Substitutions in a minibinder against a YbjN domain-containing protein

The surface covered by the binder consisted of a helix, a neighbouring strand and the loops beside them on a YbjN domain-containing protein from an Oscillospiraceae bacterium. The binder was a 72-residue miniprotein. Every structure and outcome described here was computed, so each is an informed estimate and none is a measurement.

Target sequence: MLNTCAELFVENLKSKNLNFECGTTKSGDSVVEFPYSGKVAKMFFGGNDGGYLSIYVVYERVPEDKLSDVIFACNELNCRYKWVTFYVDSDNDVVLHDDAILSVSNAADEAFELLVRILKIGDEVKPDIMRAIYA

Starting binder sequence: SAKLDSLSPEERKEALRLIKKYHAKMAAILKRAAANGGKRTPADKKEFLRLFKLAKDSGADYIQFNIPVPQN

Structure prediction before any mutation:
Amino acid sequence: MLNTCAELFVENLKSKNLNFECGTTKSGDSVVEFPYSGKVAKMFFGGNDGGYLSIYVVYERVPEDKLSDVIFACNELNCRYKWVTFYVDSDNDVVLHDDAILSVSNAADEAFELLVRILKIGDEVKPDIMRAIYA
Amino acid sequence: SAKLDSLSPEERKEALRLIKKYHAKMAAILKRAAANGGKRTPADKKEFLRLFKLAKDSGADYIQFNIPVPQN
Repeated sequence: MLNTCAELFVENLKSKNLNFECGTTKSGDSVVEFPYSGKVAKMFFGGNDGGYLSIYVVYERVPEDKLSDVIFACNELNCRYKWVTFYVDSDNDVVLHDDAILSVSNAADEAFELLVRILKIGDEVKPDIMRAIYA
Repeated sequence: SAKLDSLSPEERKEALRLIKKYHAKMAAILKRAAANGGKRTPADKKEFLRLFKLAKDSGADYIQFNIPVPQN
């Protein structure tokens, strides 16, 4: 069963005829997975009514010999974008991440705007990430 | 992380201390590179990778940085 904010967001996606998967974590958070351009944005709705939103996009696997270069590029991107964080996780994947506090009254629109923003930033920074991995 | 969650309180405290230590050493490497036009020595690249692996082995799920770099 989805929490309040996640349910409002999912109804918004349905009204837009957009595809998604949803579920719950063991801790009781709601999760919504949104496919985009061969990647998946994972959205975790936690806390009271699901108002604590965390969005993760697993972007690209990094070869071990490029980890230092890619982490350096992520640092540069973090200086340029204040609304999204870039890092390499323990699986050597580049991850884009954002956190927000949603109002229940506007949760559907707020979560959708944040989703669109992180996906748009991902498209904008793709050349920087690919250059660090492949150039 | 699941690794940190499986530790006793004292073990978890030590793991977090190590992760913070390794993160600080990695940040120092990035800061030196920023002061040198973004250039890192081969020795600094090797040390950075070593520290990254140590942080992962201590239970870090990710490591991020926001060290100012020169923009032209």

In the starting model, Leu30 and Ala33 of the binder's second helix lay against target Phe72, and Arg40 in the following loop reached target Ser68, Asp69 and Phe72. The binder's third helix set Phe48 and Phe52 against target Ile71 and paired Lys45 with target Asp69. Its C-terminal loop ran from target Ser90 past Tyr87 to Asn75 and Asn78. Each candidate was compared with its parent, the best design up to that point.

Following F65I, in the binder's C-terminal loop, the complex showed essentially unchanged predicted binding. Phe65 had rested on target Ile71 and Asn75, with a hydrogen bond from its backbone to target Asn78. Isoleucine kept only the Ile71 contact, while other contacts shifted across the interface, including a new one between binder Phe52 and target Val88. Gains may have balanced losses, and the starting design remained the parent.

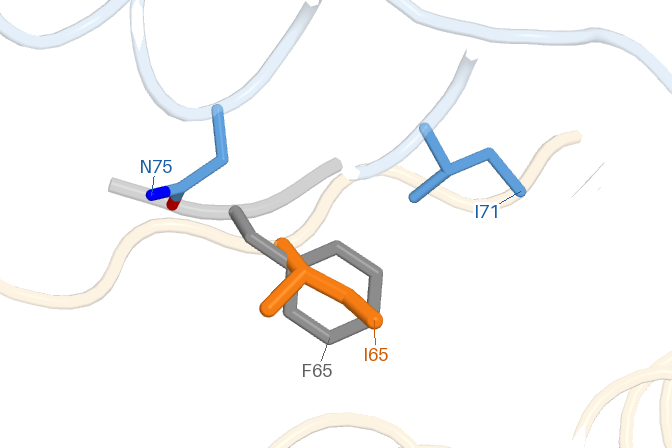
F65I beside target Ile71 and Asn75, with the old side chain in gray, the new one in orange and target residues in blue. The close-ups each come from a single predicted structure, whose polar contacts are dashed; a bond that most other predictions lack is treated as absent in the text.

The Y62L mutant was expected to bind less tightly than the parent. In the same loop, Tyr62 had lain against Tyr87 and Asp89 of the target strand, whereas the leucine variant could not be placed reliably. A broad aromatic ring probably covered this surface better than a smaller, branched side chain.

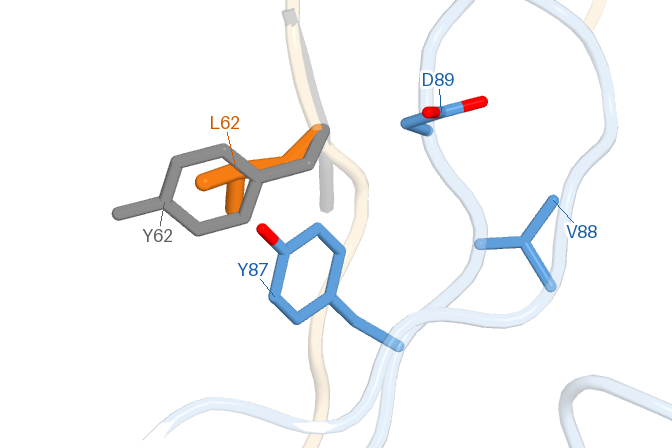
Y62L near target Tyr87, Val88 and Asp89.

Carrying F65V, the binder was predicted to bind far worse than the parent. No dependable arrangement of the complex emerged. Valine is just one carbon smaller than the tolerated isoleucine, which suggested that position 65 needed a minimum hydrophobic reach toward target Ile71.

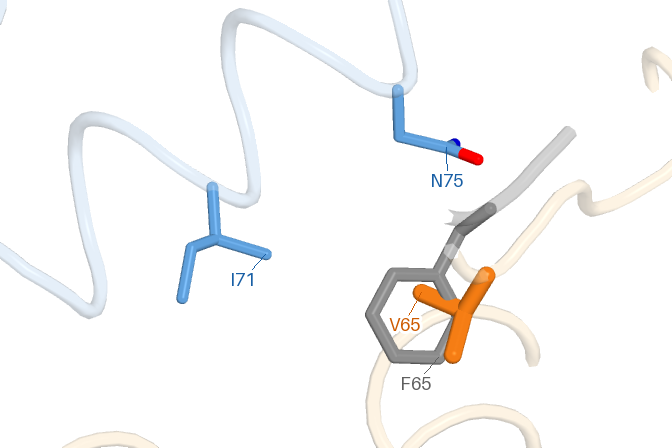
F65V with target Ile71 and Asn75.

The computed affinity conferred by F65Y trailed that of the parent. Tyrosine preserved the ring that had met target Ile71 and Asn75, yet the binder's position became uncertain. A buried hydroxyl is costly without a hydrogen-bonding partner, and this site may have lacked either the partner or the room.

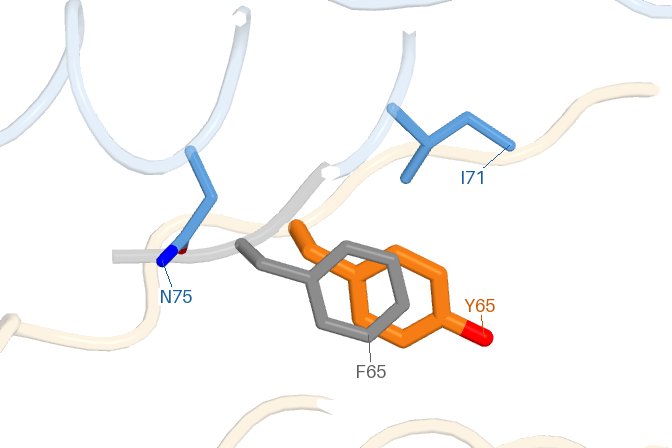
F65Y alongside target Ile71 and Asn75.

A34I, in the second helix, made the binder a far better partner for the target in the prediction. Ala34 had made no consistent contact, but isoleucine reached target Phe72, probably extending the hydrophobic cover that binder Leu30 and Ala33 gave this ring. Target Val88 also gained packing from binder Phe52 and a backbone hydrogen bond with binder Ile63, although Leu30 left target Asn75. This candidate became the parent.

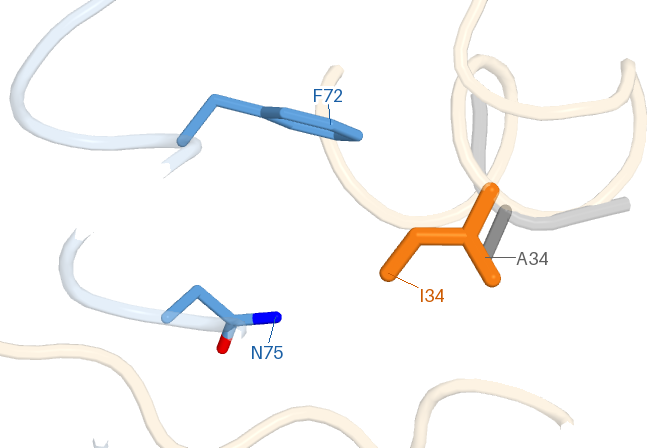
A34I next to target Phe72 and Asn75.

Following F48G, in the third helix, the complex showed impaired binding in the model. Phe48 had covered target Ser68 and Ile71, while glycine only grazed Ser68. New contacts from binder Met26 to target Ile71 and from binder Leu30 to target Asn75 apparently could not replace the ring. Glycine may also have loosened the helix.

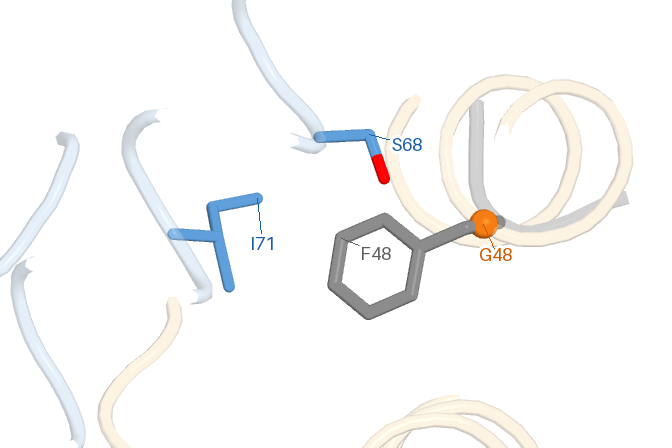
F48G opposite target Ser68 and Ile71.

The F48K mutant was predicted to bind far less tightly than the parent. It gave no trustworthy binding geometry to compare with the packing of Phe48. A plausible reading was that a charge beside hydrophobic target Ile71 cost even more than the gap left by glycine.

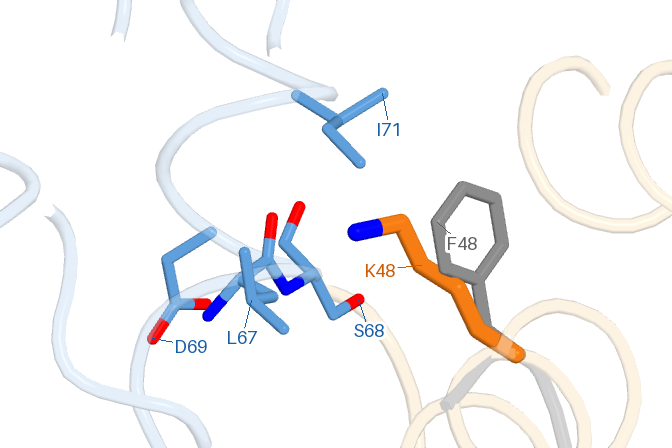
F48K overlaid on the parent's pose, with target Leu67, Ser68, Asp69 and Ile71.

Carrying H23R + R40Q, the binder was expected to bind much like the parent. Position 23, in the second helix, made no lasting target contact with either side chain. Gln40 still hydrogen-bonded to target Ser68 but lacked arginine's salt bridge to Asp69 and its packing against Phe72. The binder's C-terminal loop also lost contacts with target Tyr87 and Val88. The salt bridge thus seemed dispensable, although compensation by H23R could not be excluded. Neither substitution was kept.

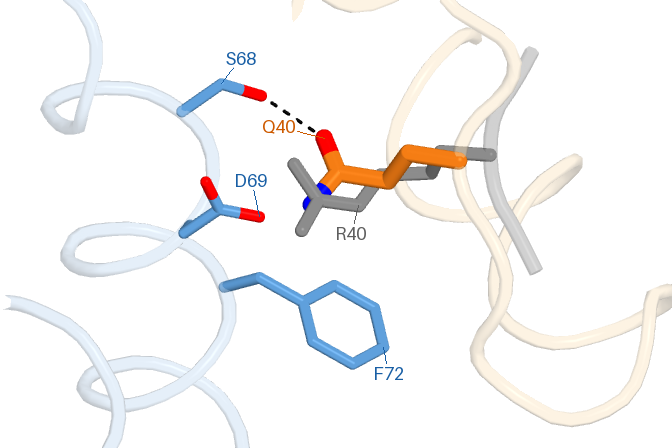
R40Q near target Ser68, Asp69 and Phe72.

The predicted affinity conferred by Q64V + F65Q fell far below that of the parent. Binder Gln64 had lain across target Thr85 and Tyr87, and Phe65 against target Ile71 and Asn75, but the double mutant had no well-defined placement. A polar residue at position 65 was a likely liability, given the earlier variants there, though the two effects could not be separated.

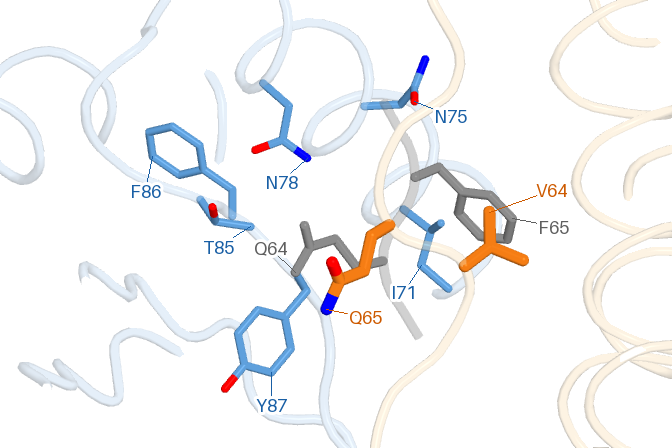
Q64V + F65Q among target Ile71, Asn75, Asn78, Thr85, Phe86 and Tyr87.

Together, L49N + I63V made the modelled binding stronger. In the third helix, Leu49 had only brushed target Glu64 and Leu67, whereas asparagine hydrogen-bonded to the backbone of target Ser68. In the loop, Val63 retained the backbone bond to target Val88 and added packing against target Ile71. Either gain might have outweighed the loss of the salt bridge between binder Lys53 and target Glu64. Both substitutions joined A34I in the new parent.

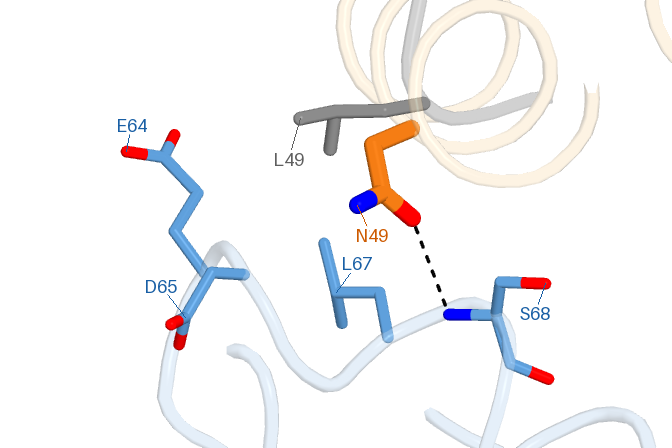
L49N beside target Glu64, Asp65, Leu67 and Ser68.

Following K45Y + V63I, the complex showed weaker predicted binding. Tyr45, in the third helix, touched target Ser68 and Asp69 but could not reproduce lysine's salt bridge. Restoring Ile63 preserved the backbone bond to target Val88 but removed the Ile71 contact, and binder Asn49 lost its bond to target Ser68. Either substitution could have been responsible, and both were discarded.

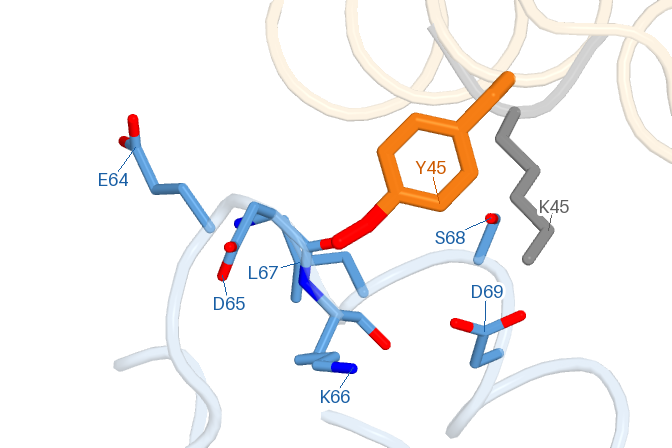
K45Y with the target segment from Glu64 to Asp69.

The N49S mutant was expected to bind about as tightly as the parent. Serine exchanged asparagine's hydrogen bond to the backbone of target Ser68 for one to the backbone of target Glu64. Either small polar side chain seemed able to find a partner here, and the parent kept Asn49.

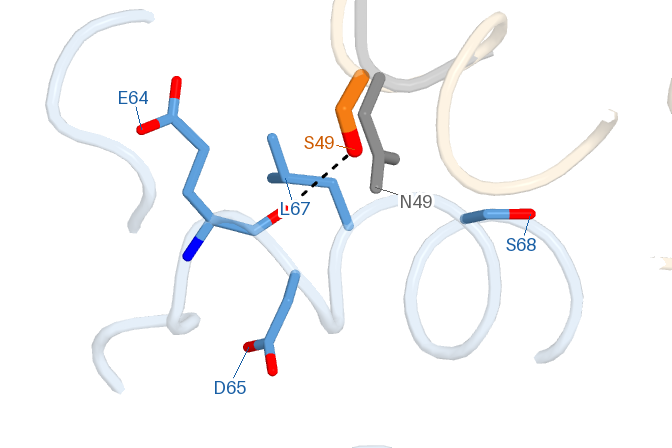
N49S near target Glu64, Asp65, Leu67 and Ser68.

Carrying A60K, the binder was computed to bind far worse than the parent. Alanine and lysine at this loop position both made only glancing contact with target Ser90, so the contacts did not explain the result. The longer, charged side chain might have disturbed the binder's own fold.

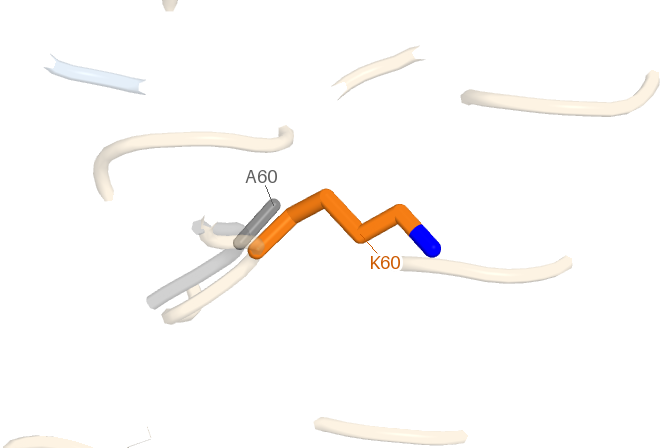
A60K, with no target residue close enough to be drawn.

The modelled affinity conferred by I67S trailed that of the parent by a wide margin. Binder Ile67 had hydrogen-bonded through its backbone to target Asn75, and the serine variant could not be positioned with confidence. Since serine offers the same backbone groups, the hydrophobic side chain may have been needed to hold the loop in shape.

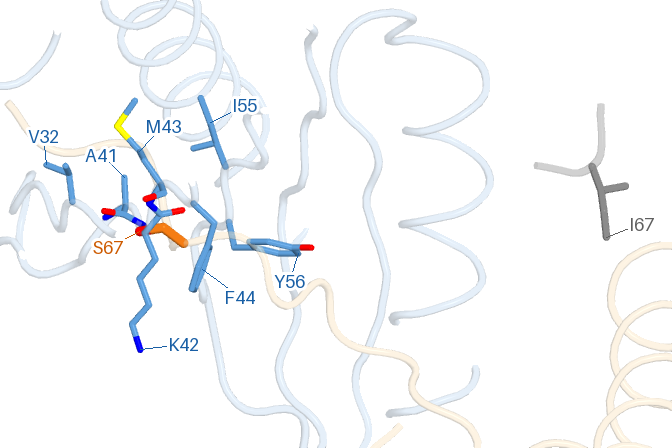
I67S superimposed on the parent's pose, with target Val32, Ala41 to Phe44, Ile55 and Tyr56.

R40I, in the loop after the second helix, improved the binder's predicted hold on the target. Isoleucine gave up the salt bridge to target Asp69 and settled against target Ser68 and Phe72. Binder Lys45 and Asn49 lost their contacts with Ser68, and binder Asn66 its packing against target Asn78. A compact hydrophobic group probably suited the neighbourhood of Phe72 better than arginine or glutamine did. This candidate became the parent.

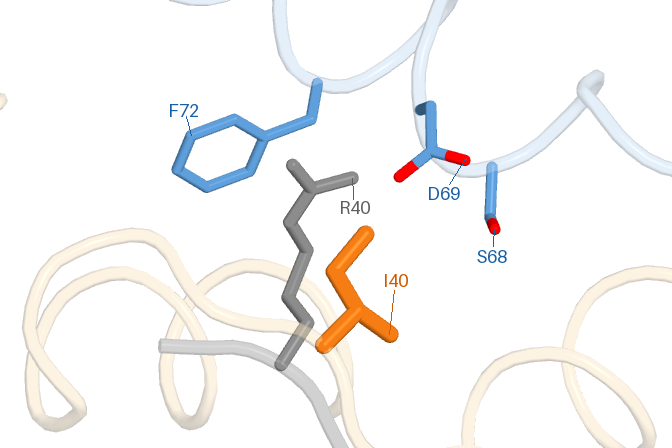
R40I beside target Ser68, Asp69 and Phe72.

Following V63E, the complex showed severely impaired binding in the prediction. Val63 had packed against target Ile71 while pairing with the backbone of target Val88, and the glutamate variant yielded no reliable complex. Burying a carboxylate beside these nonpolar residues was probably too costly, and valine was retained.

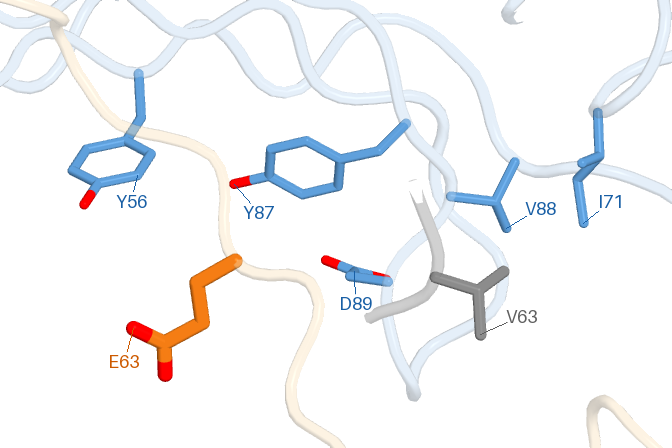
V63E overlaid on the parent's pose, with target Tyr56, Ile71, Tyr87, Val88 and Asp89.

The best design of the series carried A34I + R40I + L49N + I63V. It was predicted to bind far better than the starting design, and its interface was modelled with confidence.

Final binder sequence: SAKLDSLSPEERKEALRLIKKYHAKMAAILKRAIANGGKITPADKKEFNRLFKLAKDSGADYVQFNIPVPQN

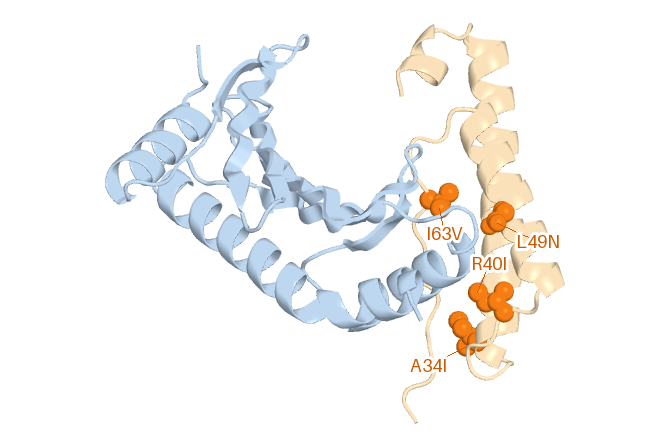
The whole final complex, with the target in pale blue, the binder in pale orange and the side chains that differ from the start as orange spheres.

Overall, the predictions favored hydrophobic cover for Phe72 and Ile71 on the target helix. Around Phe72, this meant isoleucine at binder positions 34 and 40, alongside Leu30 and Ala33. Around Ile71, it meant binder Phe48, Phe52, Val63 and a sizeable nonpolar residue at position 65, where phenylalanine and isoleucine performed similarly. The binder's C-terminal loop also fared better with aromatic Tyr62 against the target strand, small Ala60 and hydrophobic Ile67.

The favored design surrounded this packing with polar contacts. Binder Lys45 paired with target Asp69, a small polar residue at position 49 reached the target backbone (at Glu64 in the final model), and the loop's backbone hydrogen-bonded to target Asn75, Asn78, Val88 and Ser90. The predictions argued against lysine at binder position 48 or 60, glutamate at 63, removal of the ring at 48 or 62, serine at 67, and an undersized or polar side chain at 65.